The target is a NUDIX hydrolase from Streptomyces.

Target sequence: MPRAQWVRTQPQTLLASCVLVLDRQDRVLLLRYGPGNPSSGSWWLPGGMLDHGEDPWAAARREMLEETGIEIGPEPVLLGIGHRGDVLGTGPVLDCLFHAGTLTEGVRVRLSEEHDRHGLFSLDELDGLRLTARRATLTALHAAARERSVVYLREGLPL

Starting minibinder sequence: SSAELLAELERQAEIFLERVERARDDPGKLRRIGKKAFFAAERILSDNFDDPERSEAKARQARARMADVGAAVISLGRALSGPEFRRYLQQ

Predicted complex (target, then binder):
């Protein structure tokens, strides 16, 4: 079997990247999906699916710039890896989660048309929000960022 | 309720298609719109898996609702992908 044909017989996984950004009070930057999105009205981290030819950090930087107008990097800080086994009946997704550092004073978020609100939230304030995915994911990533550790997530839950 | 969630998803799908129509001559923007919608929709389904505070009956109900949401999003994703999407925009 030729190498190219053999590769197509192997497990296939979609890749996504997300970015945790904190302010000086360790509040988390979240974006609210606007009209015309199935998750409209829910809040989540900046992020998205990889494009062809990107590594996960390149995708994280691109998505952060697209969704907030903020340029991050250049050095990646890996915060975690998440595996979700079957999403929408389309197979698995591997999430690559990065810490993008602390917002400096004067940095302004400029939203794309995908989102209509943004905010900085403490973990306690998350109860007042409709989240796109598990609160446990955000609390685990927040802890990993403070501890400068790396977390593995299975179905959004830390192991 | 499930009926309310499905009605909201249908309403959002109509708005989504209007966004797609406005971007019909910008393939890069169309691709980003589709991928953002998929990214967001898959997250909402993950939120309902493995909730330890829910009874098994409520967990089954949540999964059934997620299946309905997933079907709607998959239908939307198919409208966005490949030749069918391009033909839709050209009509």
């Amino acid at each position: 079997m030729p190498r190219a044909q053999w590769v197509r017989t192997q497990p296939q996984t979609l890749l996504a990247s997300c970015v945790l950004v904190l302010d000086r009070q360790d509040r988390v930057l979240l974006l609210r999906y606007g009209p015309g999105n199935p998750s409209s009205g829910s809040w989540w981290l900046p992020g998205g699916m990889l494009d062809h030819g990107e590594d996960p950090w390149a995708a994280a930087r691109r998505e952060m710039l697209e969704e907030t107008g903020i340029e991050i990097g250049p050095e990646p800080v890996l915060l975690g890896i998440g595996h979700r086994g079957d999403v929408l009946g389309t197979g698995p997704v591997l999430d690559c989660l990065f810490h993008a550092g602390t917002l400096t004073e004067g940095v302004r978020v400029r939203l794309s048309e995908e989102h209509d609100r943004h905010g900085l939230f403490s973990l306690d304030e998350l109860d007042g929000l409709r989240l796109t995915a598990r609160r446990a994911t955000l609390t685990a990533l927040h802890a990993a960022a403070r501890e400068r550790s790396v977390v593995y997530l299975r179905e959004g839950l830390p192991l | 309720s499930s009926a309310e969630l499905l009605a909201e998803l249908e309403r959002q799908a109509e708005i989504f298609l209007e966004r797609v129509e406005r971007a019909r001559d910008d393939p890069g923007k169309l691709r980003r719109i589709g991928k953002k919608a998929f990214f967001a929709a898959e997250r909402i389904l993950s939120d309902n898996f493995d909730d330890p505070e829910r009874s098994e009956a409520k967990a089954r109900q949540a999964r059934a609702r997620m299946a309905d949401v997933g079907a709607a999003v998959i239908s939307l994703g198919r409208a966005l992908s490949g030749p069918e999407f391009r033909r839709y925009l050209q009509q």

All structures and binding outcomes here are computed predictions, not measurements.

Predicted affinity after p.Phe16Gln/p.Asp50Glu stands below that of the starting design, which remains the template (the best design so far). Neither design docks convincingly, so contacts cannot explain these helix 1 and loop swaps.

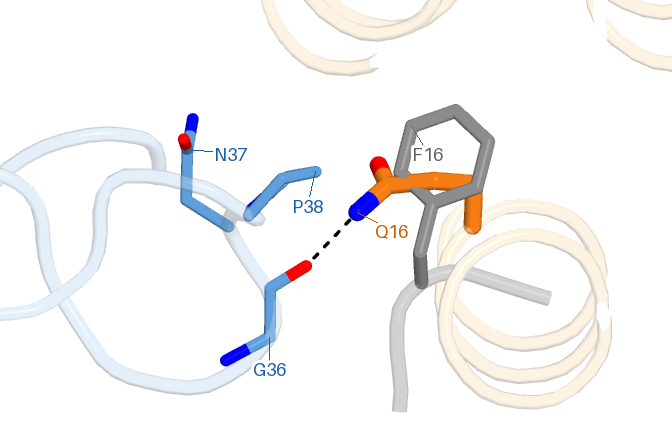
The p.Phe16Gln swap near target Gly36, Asn37 and Pro38, with the old side chain gray, the new one orange and target residues blue. Throughout, dashed lines are the polar contacts of just the one model drawn; a bond that most other predictions lack is treated as absent in the text.

The binder with p.Gln12Trp/p.Arg32Tyr/p.Gly70Leu is expected to bind about as avidly as the template. Placing aromatic and aliphatic groups on helices 1 to 3 still yields no reliable pose, and the swaps are dropped.

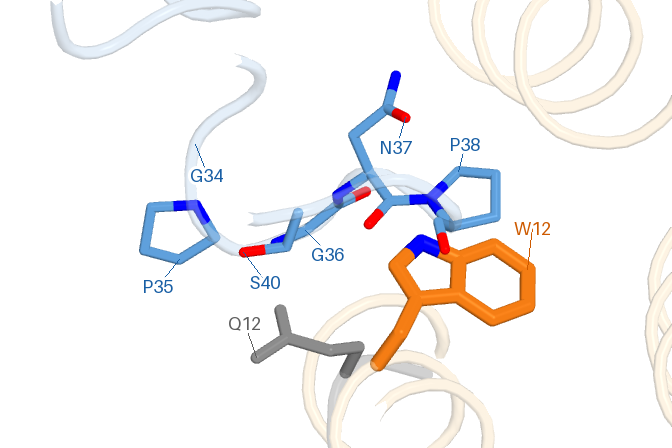
The p.Gln12Trp swap near target Pro35, Gly36 and Ser40.

With the template as the baseline, p.Gln12Asp/p.Phe49Asn/p.Arg86Phe raises predicted affinity. A defined pose emerges, in which Asp12 on binder helix 1 rests against target Gly36 and hydrogen-bonds to its backbone. A short carboxylate plausibly suits this loop's exposed amides. Binder Asn49 and Phe86 make no lasting contact, but their share cannot be separated out. This mutant becomes the template.

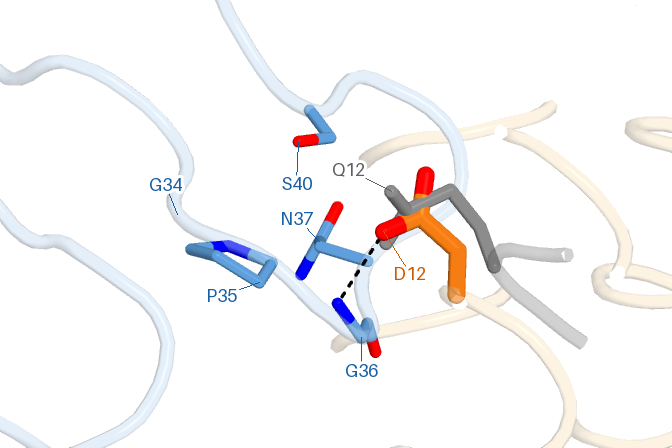
The p.Gln12Asp swap beside target Gly36, Asn37 and Ser40.

In the model, the p.Asp12Asn/p.Glu42Arg/p.Val69Phe mutant performs on par with the template and is not kept. Binder Asn12 preserves the bond to target Gly36. On helix 2, Arg42 trades glutamate's salt bridge with target Arg84 for one with Asp95, while Phe69 reaches target Pro38. Repulsion from Arg84 may offset these gains, as may the lost links from binder Arg19 and Lys36 to target Gly36 and Glu114.

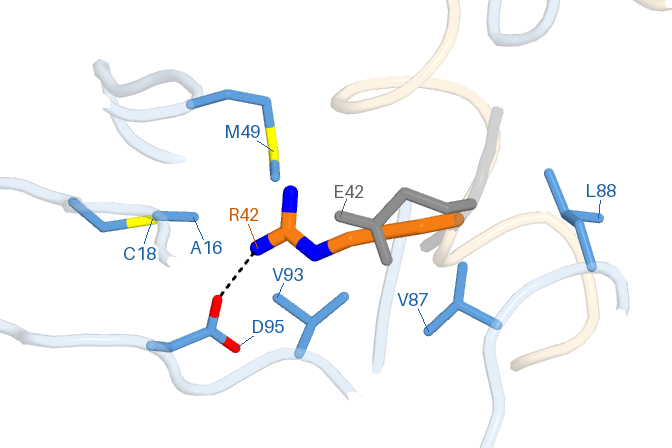
The p.Glu42Arg swap near target Val87, Leu88 and Asp95.

Once p.Glu8Tyr/p.Lys35Leu/p.Glu42Gln is introduced, predicted binding becomes far weaker, and the pose is uncertain. In the template, binder Lys35 pairs with target Asp51 and bonds to the Leu50 backbone, Glu42 pairs with target Arg84, and Glu8 only grazes target Ser40. Removing both salt bridges from helix 2 is a likely cause.

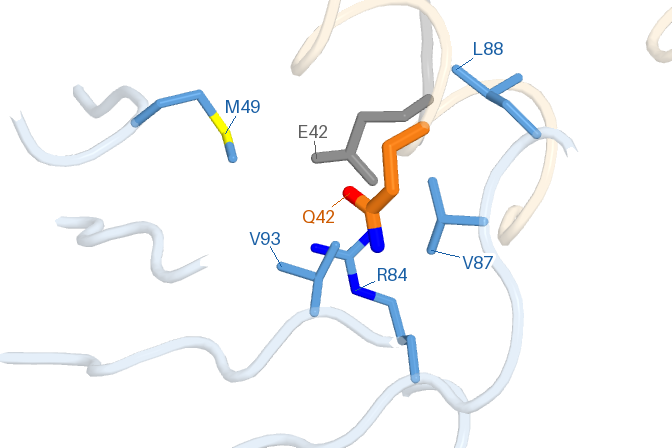
The p.Glu42Gln swap, overlaid on the template's pose, near target Arg84, Val87 and Leu88.

For p.Ile15Leu/p.Arg19Val/p.Lys36Leu, the computed call is greatly weakened binding, without a dependable pose. Binder Ile15 normally lies on target Pro35 and Gly36, while Arg19 bonds to their backbones and pairs with target Glu113. Binder Lys36 faces target Glu63, Glu66, Glu67 and Glu114, an acidic cluster that should be a poor home for leucine.

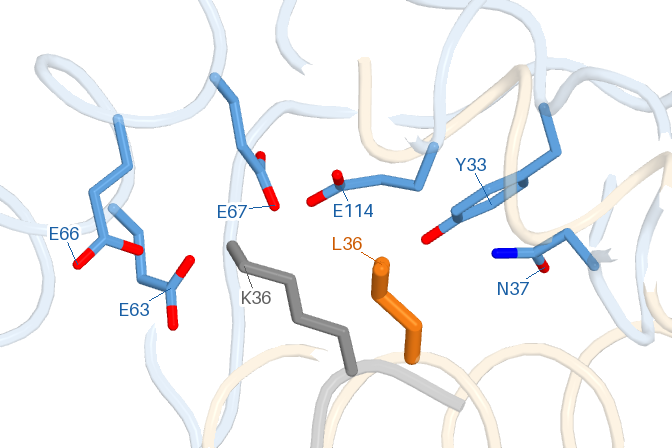
The p.Lys36Leu swap, overlaid on the template's pose, among target Glu63, Glu66, Glu67 and Glu114.

Modelled affinity after p.Arg19Lys/p.Lys36Asn/p.Ala40Leu stands far below the template's, and docking becomes unreliable. Binder Lys19 keeps the charge but has fewer hydrogen-bonding options, and Asn36 brings no charge to the acidic cluster. Binder Ala40 sits against target Tyr33 and Pro38, its backbone bonded to Ser39, so leucine may crowd the site. Any of these could contribute.

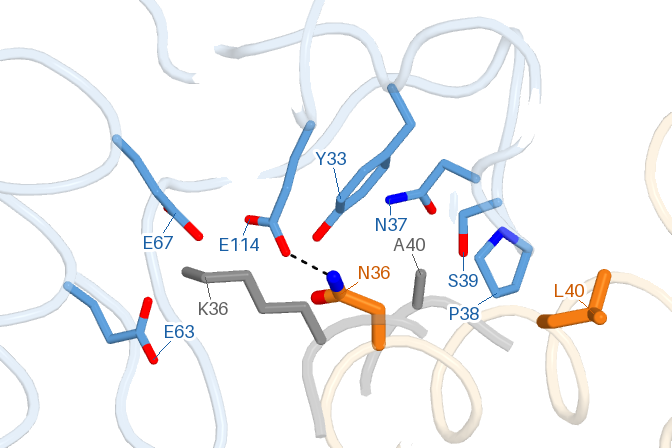
The p.Lys36Asn/p.Ala40Leu swaps near target Tyr33, Pro38, Ser39 and Glu63.

The binder with p.Arg19Tyr/p.Arg32Trp is predicted to bind far less avidly than the template, with no settled pose. Aromatics cannot replace the salt bridges from binder Arg19 to target Glu113 and from Arg32 to target Glu66. That loss seems to outweigh any relief of repulsion between binder Arg32 and target Arg62.

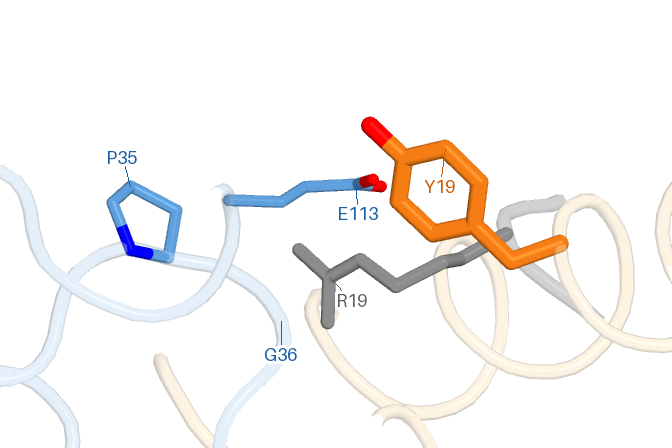
The p.Arg19Tyr swap, overlaid on the template's pose, near target Pro35, Gly36 and Glu113.

Relative to the template, p.Arg19Pro/p.Phe39Trp/p.Met66Gln sharply lowers predicted affinity and leaves the pose unresolved. Proline removes the binder's Arg19 side chain and may distort helix 1. Binder Phe39 fits against target Ala16, Cys18, Gly47, Gly48 and Met49, where tryptophan may be too large. Binder Met66 has no persistent contact to lose.

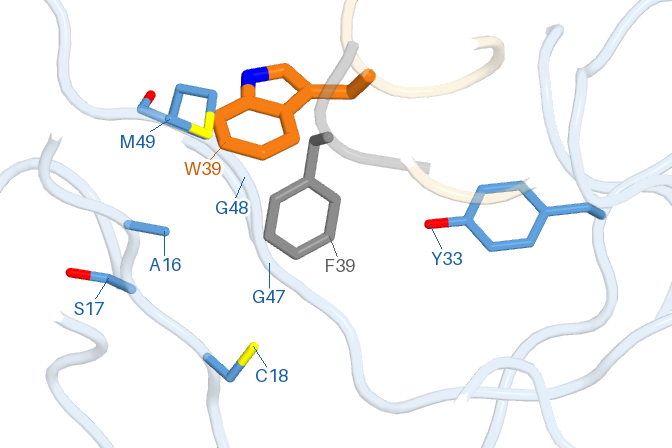
The p.Phe39Trp swap, overlaid on the template's pose, near target Ala16, Cys18 and Met49.

The p.Glu42Arg/p.Ser46Asp mutant performs on par with the template in the prediction and is set aside. Target Arg84 loses its salt bridge to binder Glu42 and its hydrogen bond to Ser46, and now neighbors a like charge. New packing of binder Phe38 against target Val87 may compensate.

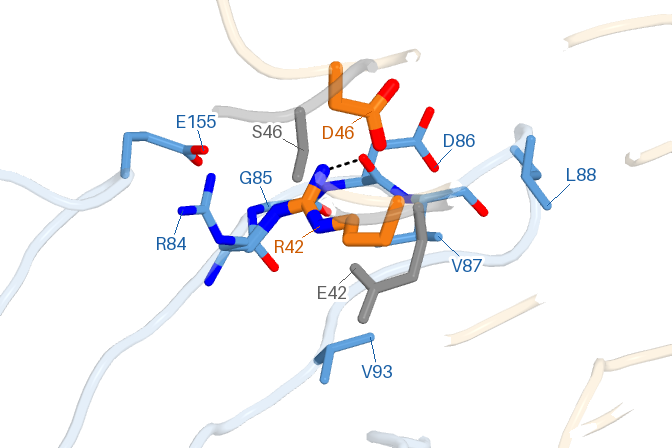
The p.Glu42Arg/p.Ser46Asp swaps near target Arg84, Val87 and Leu88.

Once p.Arg43His/p.Ile44Phe is introduced, the design becomes a tighter predicted binder and the new template. Binder Arg43 touches target Trp44 and Thr132 and pairs with Asp95, but lies close to Arg84; His43 instead touches target Ala133. In the following loop, Phe44 keeps isoleucine's contact with target Ser39 but not Pro38. Contacts are lost overall, so eased charge repulsion is only a tentative explanation.

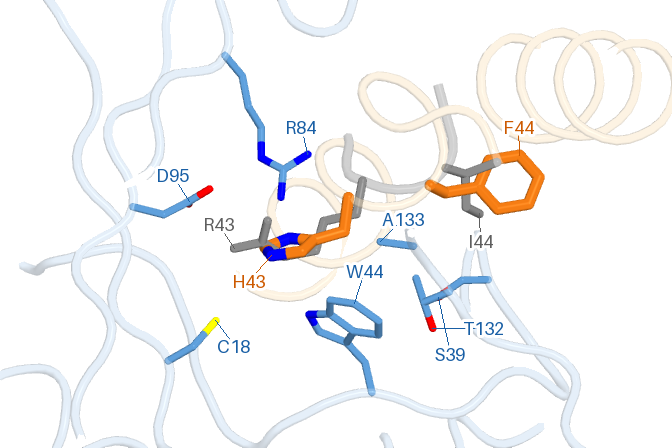
The p.Arg43His/p.Ile44Phe swaps near target Ser39, Trp44, Arg84 and Ala133.

For p.Glu42Arg/p.His43Phe/p.Leu45Pro, the computed call is improved binding, and all three swaps enter the template. Binder Phe43 spreads across target Trp44, Arg84, Thr132 and Ala133, and Arg42 pairs with target Asp95. Pro45 gives up leucine's contact with target Leu88, while binder Phe38 gains target Val87, Thr90 and Val93. Binder Arg19, Arg32 and Phe44 lose some contact. Since the earlier Arg42 mutants only tie, broader aromatic packing is a plausible cause, though no swap is isolated.

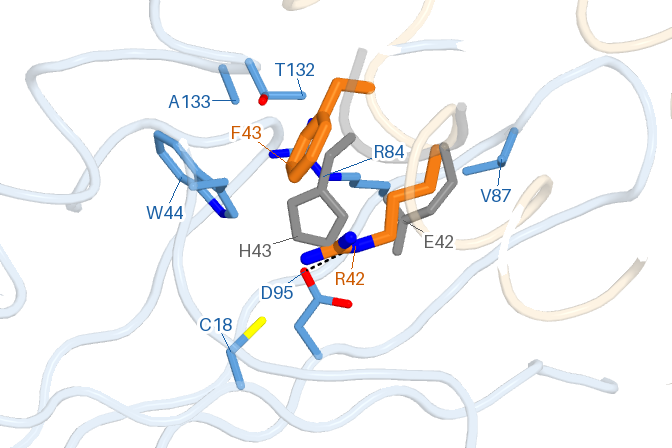
The p.Glu42Arg/p.His43Phe swaps near target Trp44, Arg84, Asp95 and Thr132.

Predicted affinity after p.Asp47Phe/p.Gln91Thr stands far below that of the template. The binder's loop residue Asp47 bridges target Arg84 and Arg134, whereas Phe47 merely leans on target Arg130. New contacts from binder Thr91 to target His52 and from Ser46 to target Ala133 apparently cannot repay the lost charge pairing.

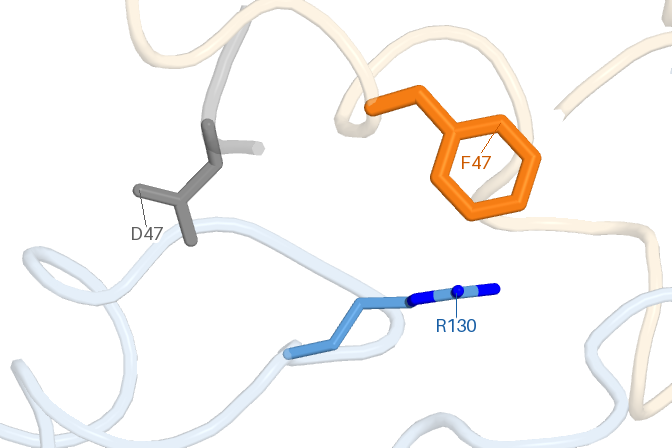
The p.Asp47Phe swap near target Arg130, with the template overlaid on the new pose.

The binder with p.Gln61Asn/p.Ala71Arg is expected to bind less avidly than the template. Neither helix 3 position holds a target contact before or after, so the effect looks indirect. Binder Phe43 and Phe44 come away from target Arg84 and Pro38 respectively, which may outweigh the polar contacts regained by binder Arg19 and Arg32.

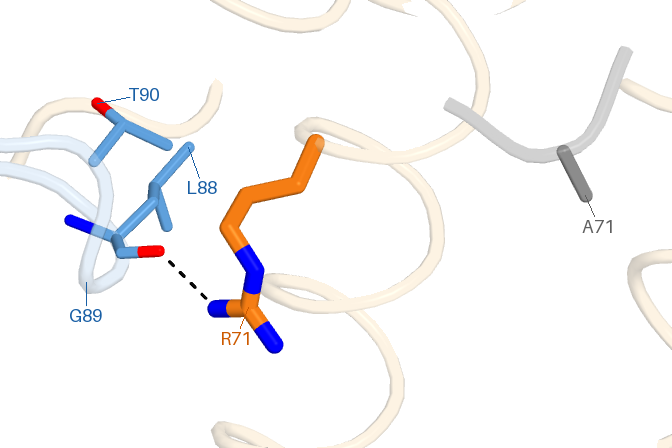
The p.Ala71Arg swap near target Leu88, Gly89 and Thr90, with the template overlaid on the new pose.

With the template as the baseline, p.Leu6Ala/p.Ala37Leu raises modelled affinity, and both swaps are kept. Binder position 37 touches target Pro38 either way, but leucine may cover the nonpolar ring better. Binder Asp12 gains target Asn37, and Gln61 meets target Pro38 as Ala41 leaves it, although Lys35 now sits near the like-charged target Arg62. Position 6 makes no stable contact, but an indirect contribution remains possible.

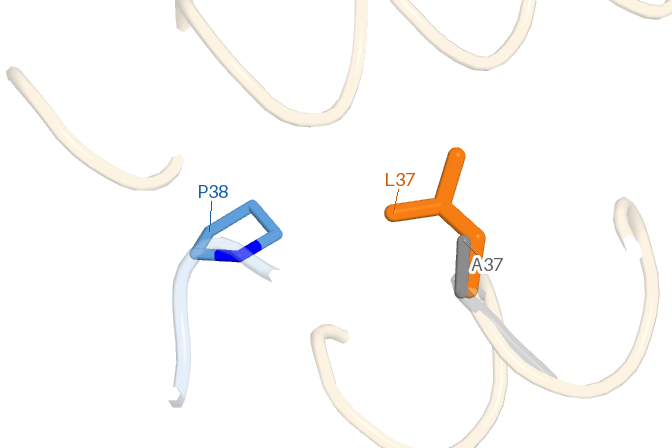
The p.Ala37Leu swap beside target Pro38.

In the model, the p.Val20Leu/p.Asp25Ser mutant performs far worse than the template and has no trustworthy pose. Neither original binder residue steadily touches the target, so contacts do not explain the drop. A disturbance of helix 1 or the loop after it is possible.

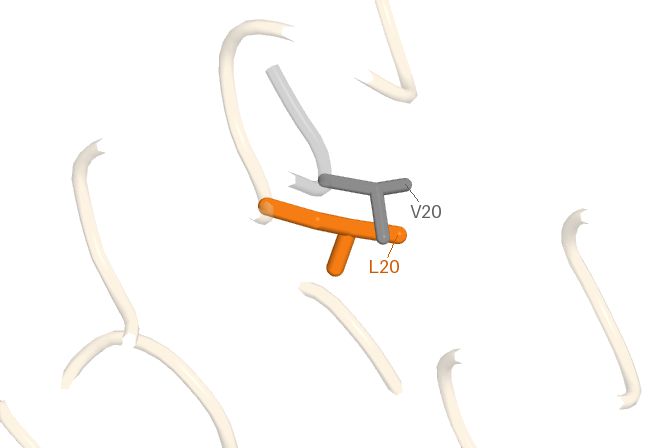
The p.Val20Leu swap, overlaid on the template's pose, with no target residue close enough to draw.

Once p.Glu8Asn/p.Phe39Tyr is introduced, the design becomes a far weaker predicted binder. Asn8 forfeits the salt bridge that binder Glu8 now makes with target Arg130. Tyr39 stays at its site but loses target Cys18, perhaps because the hydroxyl is hard to bury. The pose shifts, separating binder Asp12, Arg31 and Phe38 from target Asn37, Asp51 and Val93 respectively. Either swap could be responsible.

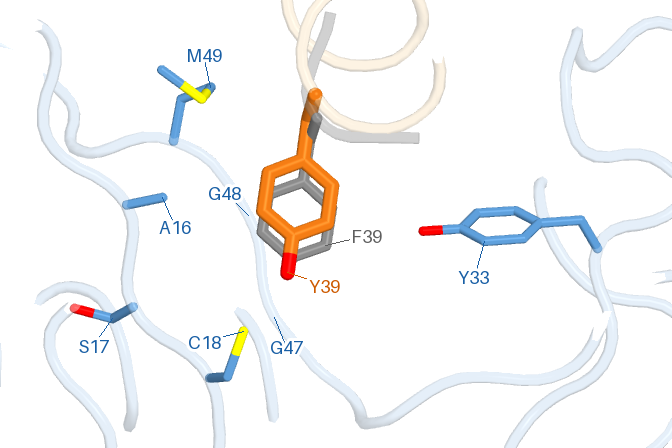
The p.Phe39Tyr swap near target Ala16, Cys18, Gly47 and Met49.

The best design overall carries p.Leu6Ala/p.Gln12Asp/p.Ala37Leu/p.Glu42Arg/p.Arg43Phe/p.Ile44Phe/p.Leu45Pro/p.Phe49Asn/p.Arg86Phe. It is predicted to bind far better than the start, through a confidently modelled interface.

Final sequence: SSAELAAELERDAEIFLERVERARDDPGKLRRIGKKLFFAARFFPSDNNDDPERSEAKARQARARMADVGAAVISLGRALSGPEFFRYLQQ

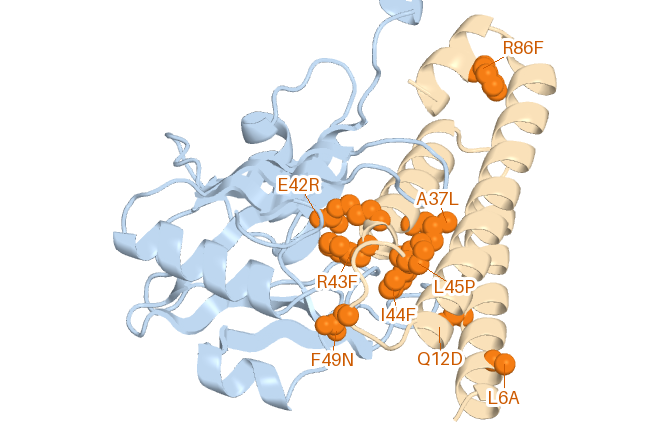
The final complex, with the target pale blue, the binder pale orange and side chains that differ from the start as orange spheres.

The predictions favor a binder whose helix 2 supplies a nonpolar center: Phe38 against target Val87 and Val93, Phe39 against target Cys18 and Met49, Phe43 against target Trp44, Leu37 on target Pro38, and a small Ala40 beside target Tyr33. Around it they favor complementary charges, with binder Arg31 and Lys35 at target Asp51, Lys36 in the target's glutamate cluster, Asp47 between target Arg84 and Arg134, and Glu8 at target Arg130. On helix 1, Asp12 and Arg19 hydrogen-bond to the target backbone at Gly36 and Pro35. Binder position 42 appears to accept either charge.

The predictions disfavor mutants that neutralize binder Lys35, Lys36 or Asp47, replace Arg19, or enlarge Phe39 or Ala40, though each warning rests on combined swaps. Even positions off the interface, such as binder Val20 and Asp25, cannot be assumed free to change.